Side-chain recognition between a minibinder and an oak peptidase A1 domain

The target is a peptidase A1 domain-containing protein from the valley oak, Quercus lobata, and the sequence used may represent just one domain. Its partner is a 74-residue minibinder.

Target sequence: MHSNGANSKPQAFHLPIRKDDVTLQYYTSFEVGPTEFIVNAVIDLGAPFLWFNCADGYNFSSYNPVPCGSSKCKTAKGIGCLGCNGTPRPGCTNDTCSLYSYNPFNNSLRSGGLGEDNIYVYETDGISVLLHINVPRFPFVCADSGSLVGLAKGTKGILGLGRTQIAFTNAACKCI

Starting binder: MKVIGYLGIREIDGKLYPVLIIKIKTKDGEPGYIIIEMEAKDTEEDAREVLEEIKDKNPDFDLIRIDRPILDLA

Predicted complex (target, then binder):
Amino acid sequence: MHSNGANSKPQAFHLPIRKDDVTLQYYTSFEVGPTEFIVNAVIDLGAPFLWFNCADGYNFSSYNPVPCGSSKCKTAKGIGCLGCNGTPRPGCTNDTCSLYSYNPFNNSLRSGGLGEDNIYVYETDGISVLLHINVPRFPFVCADSGSLVGLAKGTKGILGLGRTQIAFTNAACKCI
Amino acid sequence: MKVIGYLGIREIDGKLYPVLIIKIKTKDGEPGYIIIEMEAKDTEEDAREVLEEIKDKNPDFDLIRIDRPILDLA
């Protein structure tokens, strides 16, 4: 096996998984922005993208909002523009591309701002978990604490593994 | 795509791990995978029950026998 990153085998990512004993939801863990900001996210194979609560401790210069009207917003199929009634923060800057975040565990639908940051995920050679790698300018939608009702304790959002252009499963076509 | 990934059981040192393998494309357009190895089960029946629940909700996954390295799956 070419475990040292040789180019003759497909690249593979390993998502560490845990099961919450109360909700029975499966969730994973990865880092966003700096390597020490950890997001635990419930896995939803049908959900269209990553969303998580950006309102609790996430305020890093590596965050880049996606402007409404931009080509990235159009690619993400943004539904409009989101403004900020208060101090600008991740998910809430002037004229941010808006998408609906859906929480299937409480049937809530909330608009949130699309942005990008580094995420750090594990590679694997199919046998062993290897090192973290940086996936730069990875898109996600910012939500708030109200969006988390019904999710596994300690999780901040949902990692969607659906087939949209901004989902993790479409990593090779990250043109936004 | 009709088949978006695979479901199988991986045996390591007598422990049976349900595995979900999602087919993706990397950013340079090459084929790739997301591998989700779930908690070990004591019996094949228990491991299969996990996979069948996933299959019922996600019919585009193909249930396979994992009898070779995951990255060699065609």
């Amino acid at each position: 096996m070419h475990s040292n990153g040789a180019n003759s085998k497909p690249q593979a990512f390993h998502l560490p998984i845990r099961k919450d004993d109360v909700t029975l939801q499966y969730y994973t863990s990865f880092e966003v922005g700096p390597t020490e900001f950890i997001v635990n996210a419930v896995i939803d194979l049908g959900a269209p993208f990553l969303w998580f609560n950006c309102a609790d401790g996430y305020n890093f210069s590596s965050y880049n909002p996606v402007p409404c009207g931009s080509s990235k917003c159009k690619t993400a199929k943004g539904i409009g523009c989101l403004g900020c009634n208060g101090t600008p923060r991740p998910g809430c800057t002037n004229d941010t591309c808006s998408l609906y975040s859906y929480n299937p565990f409480n049937n809530s639908l909330r608009s949130g701002g699309l942005g990008e940051d580094n995420i750090y995920v594990y590679e694997t050679d199919g046998i062993s978990v290897l090192l973290h790698i940086n996936v730069p300018r990875f898109p996600f939608v910012c939500a708030d604490s109200g969006s988390l009702v019904g999710l596994a304790k300690g999780t901040k959002g949902i990692l969607g593994l659906g087939r949209t252009q901004i989902a993790f499963t479409n990593a090779a076509c990250k043109c936004i | 795509m009709k088949v978006i990934g695979y479901l199988g059981i991986r045996e390591i040192d007598g422990k049976l791990y349900p595995v979900l393998i999602i087919k993706i494309k990397t950013k340079d357009g090459e084929p790739g995978y997301i591998i989700i190895e779930m908690e070990a089960k004591d019996t094949e029946e228990d491991a299969r029950e996990v996979l069948e629940e996933i299959k019922d909700k996600n019919p585009d996954f193909d249930l396979i026998r994992i009898d070779r390295p995951i990255l060699d799956l065609a």

The site consists of an exposed strand edge and its neighbouring strands and loops. The binder's third strand pairs with the target backbone at Gln11, Phe13 and Leu15, while binder side chains meet a largely nonpolar surface that includes target Ile17, Tyr26, Leu45, Leu161 and Phe168.

All structures and binding outcomes here are computed predictions, with no experimental measurement behind them. Each candidate is made from, and compared with, the best design so far, called the reference.

1. The first candidate combines R10E and I34F. In the binder's first strand, Arg10 hydrogen-bonds to the backbone of target Gly126; in the third, Ile34 rests against target Leu15 and Phe168. The pair may render the binder far less potent than the reference, according to the prediction. No reliable pose emerges, so new contacts cannot be assigned. Glutamate cannot donate arginine's hydrogen bond, and phenylalanine may be too bulky, but either could be responsible. The starting design remains the reference.

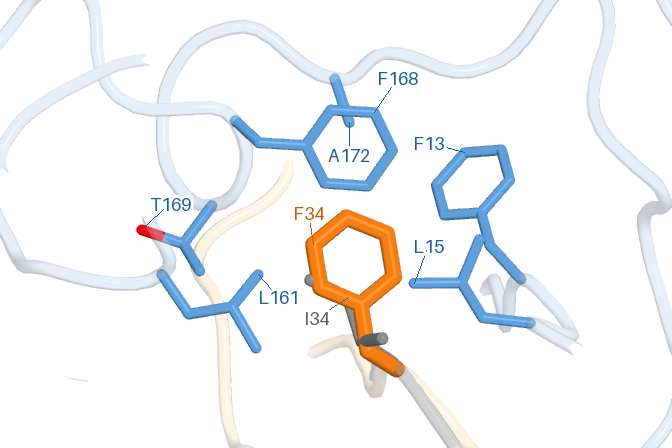
Binder replacement I34F near target Leu15 and Phe168, with the old side chain gray, the new one orange and target residues blue. These views use one predicted model apiece and draw its polar contacts as dashes; only those that persist from model to model count as bonds in the text.

2. K23V and T26V both lie in the binder's second strand, where Lys23 makes a backbone hydrogen bond to target Arg163 and Thr26 touches target Gln11. Relative to the reference, predicted affinity is lowered. Val23 keeps the backbone bond, Val26 turns to target Cys173, and binder Glu53 gains a salt bridge with target Lys19. These contacts do not explain the decline, and neither replacement is kept.

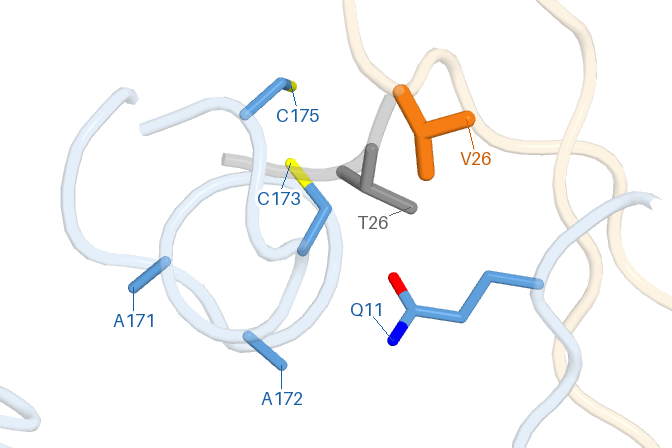
T26V with target Gln11, Ala172 and Cys173.

3. The next replacements are I22N and I35D. Binder Ile22, in the second strand, lies against target Leu161, and Ile35 pairs through its backbone with target Phe13 and Leu15. The modelled interface is plausibly much less stable than the reference's. Asn22 exchanges the leucine contact for a hydrogen bond to target Arg163, while Asp35 preserves the pairing and touches target Thr124. Lost nonpolar packing and the cost of stripping water from a carboxylate could both contribute. The candidate is discarded.

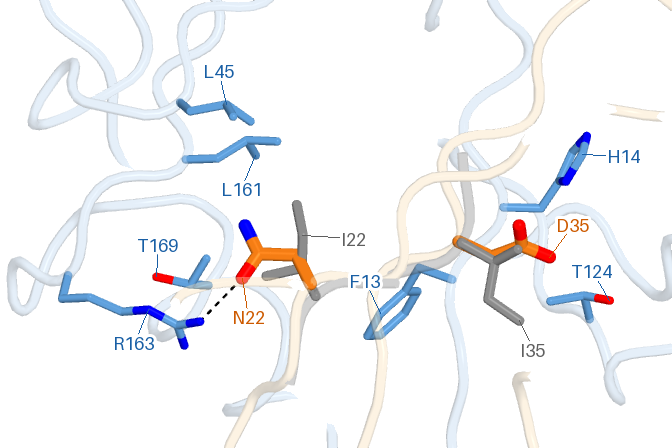
I35D and I22N among target Phe13, Thr124, Leu161 and Arg163.

4. K23Y and I35W place aromatic rings at binder positions that hold backbone bonds, Lys23 to target Arg163 and Ile35 to target Phe13 and Leu15. The model indicates impaired binding. Those bonds survive, and Trp35 adds contact with target His14, Thr124 and Gly126, so the contacts offer no clear cause. A larger contact area evidently does not guarantee a better prediction. The reference stands.

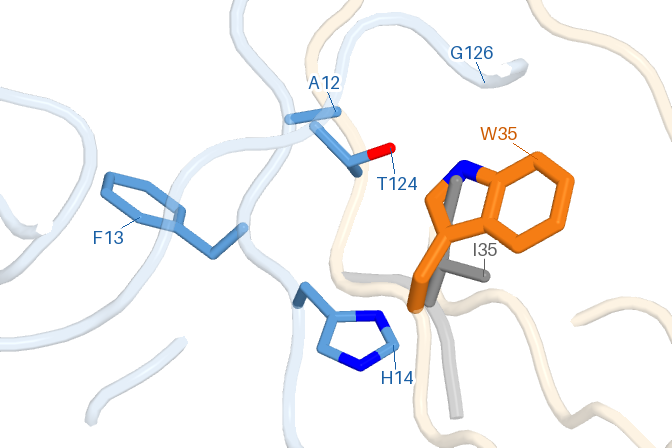
I35W beside target His14, Thr124 and Gly126.

5. T26D is paired with G32L. Binder Thr26 touches target Gln11, and Gly32, in the third strand, only grazes target Pro10 and Gln11. Introduced together, the replacements give a predicted affinity that is compromised. Asp26 forms a salt bridge with target Lys9, and Leu32 meets target Gln11, Phe13 and Cys173. The binder also shifts, losing backbone bonds to target Arg163 and the contact of its Ile24 with target Phe13. The gains may not repay the rearrangement, and the pair is dropped.

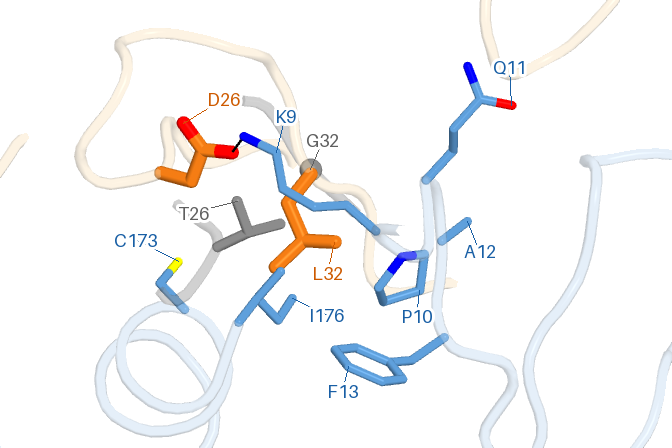
G32L and T26D near target Lys9, Gln11, Phe13 and Cys173.

6. K25I and G32K alter two lightly engaged binder residues: Lys25, in the second strand, skims target Thr169 to Ala172, and Gly32 skims target Pro10 and Gln11. The interface is expected to become neither appreciably stronger nor weaker. Ile25 finds no lasting partner, whereas Lys32 hydrogen-bonds to the backbone of target Pro10 and lies against Gln11 and Cys173. The pose shifts with the same losses as in candidate 5, perhaps offset here by binder Met1 and Val3 reaching target Arg163. The reference is unchanged.

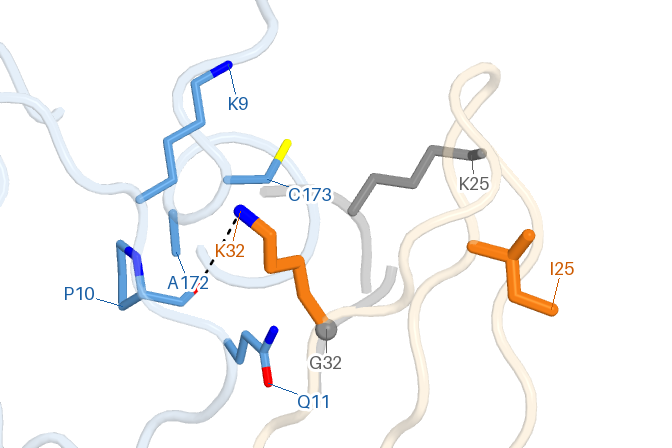
G32K and K25I near target Pro10, Gln11 and Cys173.

7. I36F and M38F affect the binder's third strand and the loop after it. Ile36 contacts target Leu15 and Ile17, and Met38 contacts target Tyr26. In the prediction, the pair may render the binder far more potent than the reference. Phe36 keeps both partners and extends to target Thr28, Ile43 and Leu161, while Phe38 spans target Ile17 and Tyr26. Binder Glu37 gains hydrogen bonds to target His14 and the Leu15 backbone, although binder Leu20 and Ile34 lose contact with target Leu45 and Leu15, respectively. The rings probably fill a hydrophobic hollow more completely and help seat the strand, though their shares cannot be separated. This candidate becomes the reference.

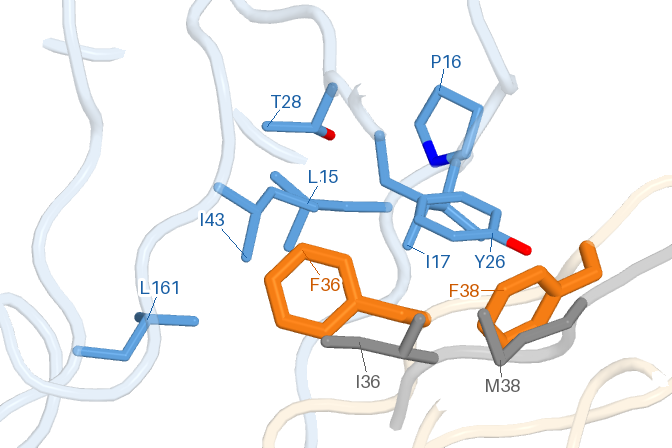
I36F and M38F with target Leu15, Ile17, Tyr26, Thr28, Ile43 and Leu161.

8. Consider I34V with F36W. Binder Ile34 now rests on target Phe168, and Phe36 occupies the hollow around target Leu15, Ile17 and Ile43. Relative to the new reference, computed affinity is lowered. Val34 touches target Leu15 as well as Phe168, and Trp36 gains target Leu45 but gives up Thr28. The larger indole may fit less well, or valine may fill its space less fully. Neither is carried forward.

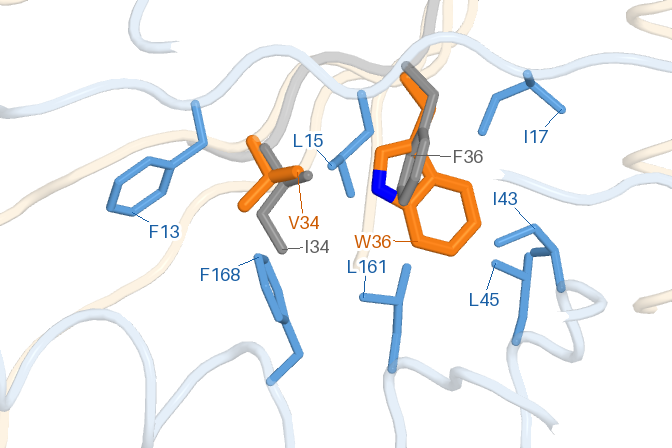
F36W and I34V among target Leu15, Ile17, Ile43, Leu45 and Phe168.

9. This candidate carries E37T and N58F. Binder Glu37, in the third strand, hydrogen-bonds to and rests against target His14 while pairing with the backbone of target Leu15 and Ile17. Asn58, in the loop after the binder's helix, touches target Leu45. The modelled interface is plausibly less stable. Thr37 and Phe58 both retain their predecessors' contacts, leaving the loss unexplained. The reference stays.

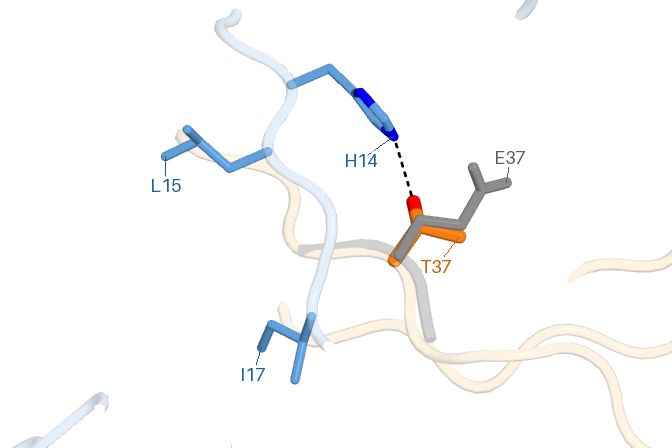
E37T beside target His14, Leu15 and Ile17.

10. E37T appears again, now with I54F. Binder Glu37 engages target His14 and the adjoining backbone, and Ile54, in the helix, touches target Tyr26. The model indicates improved binding. Thr37 again preserves the glutamate's contacts, while Phe54 reaches target Ile17 and Leu45 in addition to Tyr26. Binder Phe36 gains target Leu159, Glu53 moves from target Tyr26 to Lys19, and Lys57 settles against that tyrosine. Since candidate 9 shares E37T, broader packing by Phe54 is the likelier source of the gain, though neither replacement is tested alone. Both enter the reference.

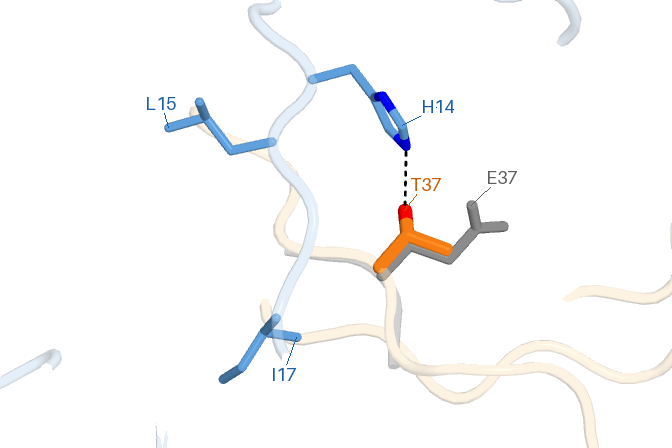
E37T with target His14, Leu15 and Ile17.

11. K57D and A74N change the binder's helix and C-terminus. Lys57 lies against target Tyr26, and Ala74 brushes target Pro10. Introduced into the binder, they give a predicted affinity that is essentially conserved. Asp57 keeps the tyrosine contact and adds a hydrogen bond to it and a salt bridge with target Lys19; Asn74 has no steady partner. The new polar bonds may merely replace bonds to water. The reference is retained.

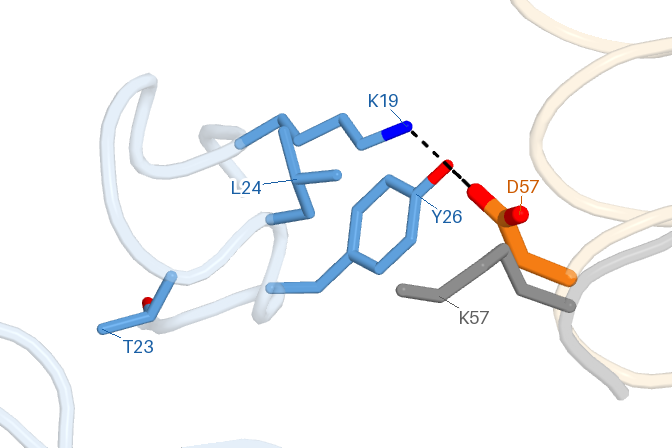
K57D near target Lys19 and Tyr26.

12. T26S accompanies G32L. Binder Thr26 touches target Gln11, and Gly32 makes glancing contact with target Pro10 and Gln11. Under this pair, the predicted interface stays about as strong. Ser26 loses steady contact, Leu32 lies against target Gln11 and Phe13, and binder Ile35 picks up target Ala12. Leucine at 32 can thus be accommodated, which suggests that the decline in candidate 5 involves Asp26 or the earlier binder background. Neither replacement is adopted.

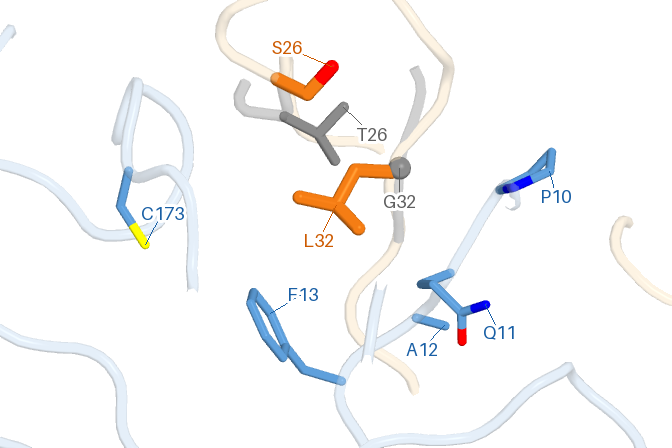
G32L and T26S near target Pro10, Gln11 and Phe13.

13. N58K and F61W sit in the loop after the binder's helix. Asn58 touches target Leu45, and Phe61 covers target Leu45 and Gly46. The pair may render the binder less potent, as modelled. Lys58 turns to target Tyr26, which binder Lys57 no longer contacts, and Trp61 retains only target Leu45. Together with candidate 9, this hints that position 58 suits a compact residue, although tryptophan could also be at fault. The reference holds.

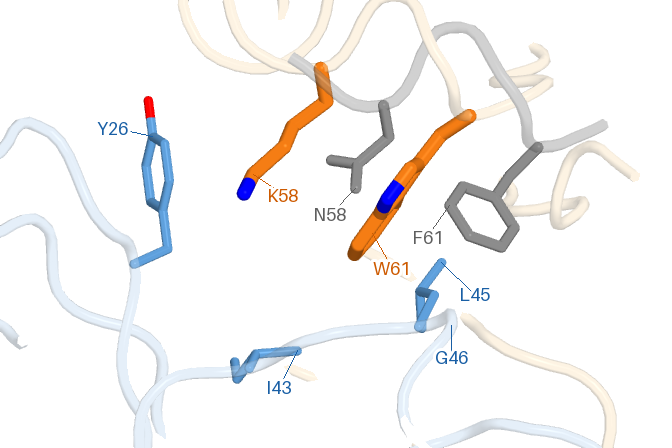
F61W and N58K with target Tyr26, Leu45 and Gly46.

14. Consider K25Y with F54Y. Binder Lys25 now pairs through its backbone with target Thr169, and Phe54 contacts target Ile17, Tyr26 and Leu45. Expected affinity is neither clearly raised nor lowered. Tyr25 only grazes target Thr169, Asn170 and Cys173, while Tyr54 keeps Ile17 and Tyr26 but loses Leu45. The retained ring probably supplies the packing that matters most. The reference is not replaced.

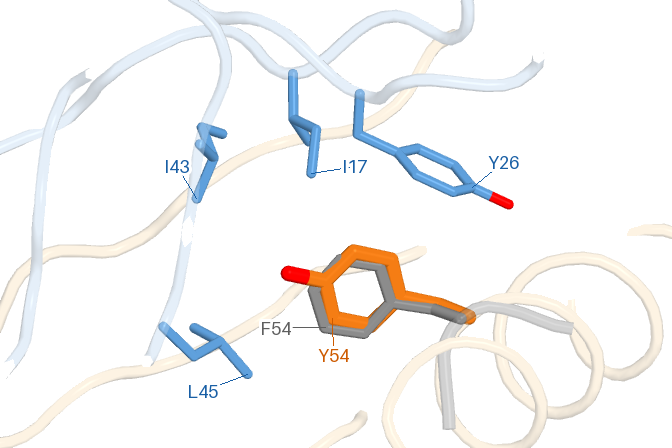
F54Y among target Ile17, Tyr26 and Leu45.

15. I35M is combined with F61V. Binder Ile35 pairs with the backbone of target Phe13 and Leu15, and Phe61 rests on target Leu45 and Gly46. The computed interface is plausibly as stable as before. Met35 maintains the pairing and Val61 still reaches target Leu45, while binder Glu53 stops resting against target Lys19. Both positions appear to tolerate another nonpolar residue of moderate size. The reference remains in place.

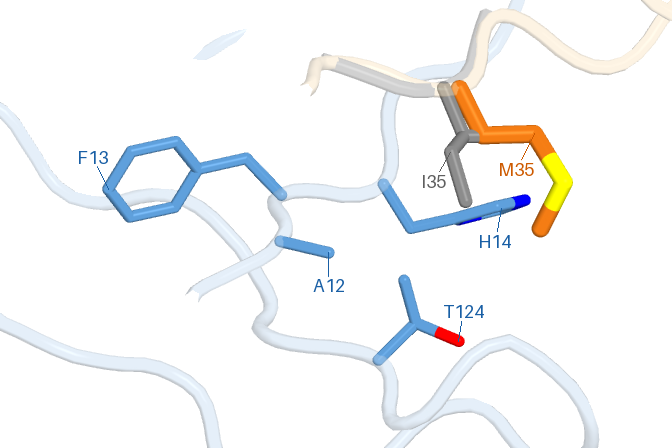
I35M beside target Ala12, Phe13, His14 and Thr124.

The best design overall is candidate 10, carrying I36F, E37T, M38F and I54F. It is predicted to bind far better than the starting design, and its interface is modelled with confidence.

Final binder: MKVIGYLGIREIDGKLYPVLIIKIKTKDGEPGYIIFTFEAKDTEEDAREVLEEFKDKNPDFDLIRIDRPILDLA

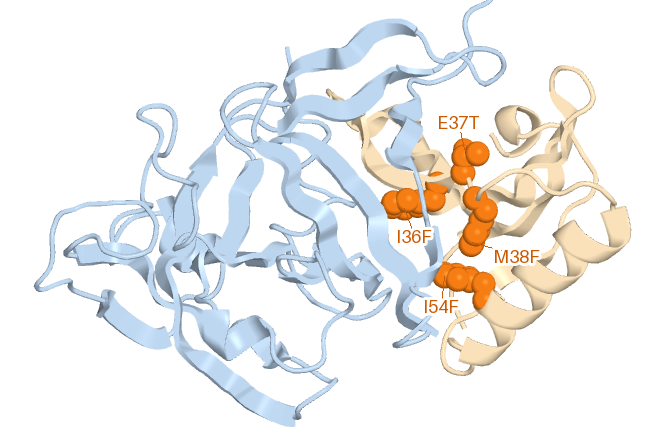
The final complex, with the target pale blue, the binder pale orange and the side chains that differ from the start as orange spheres.

Against this target, the predictions favor a paired strand backed by aromatic packing. Binder positions 33, 35 and 37 pair with the target backbone from Gln11 to Ile17, with isoleucine or methionine suiting 35 and threonine or glutamate meeting target His14 from 37. Phenylalanine at binder 36 fills the hollow lined by target Leu15, Ile17, Thr28, Ile43, Leu159 and Leu161. Phenylalanine at 38 and phenylalanine or tyrosine at 54 cover target Ile17 and Tyr26, while asparagine at 58 and a moderate nonpolar residue at 61 meet target Leu45. Around this core, the favored design keeps binder Arg10, Ile22, Lys23 and Ile34, along with salt bridges from Glu39 and Glu53 to target Arg18 and Lys19.

Because replacements come in pairs, the cautions are provisional. The predictions disfavor candidates with an acid at binder 10, 26 or 35, asparagine at 22, valine or tyrosine at 23, a change of size at 34, a large residue at 58, or tryptophan at 35, 36 or 61. Extra contacts at the rim bring no clear predicted benefit; the gains accompany phenylalanines fitted against the target's hydrophobic centre.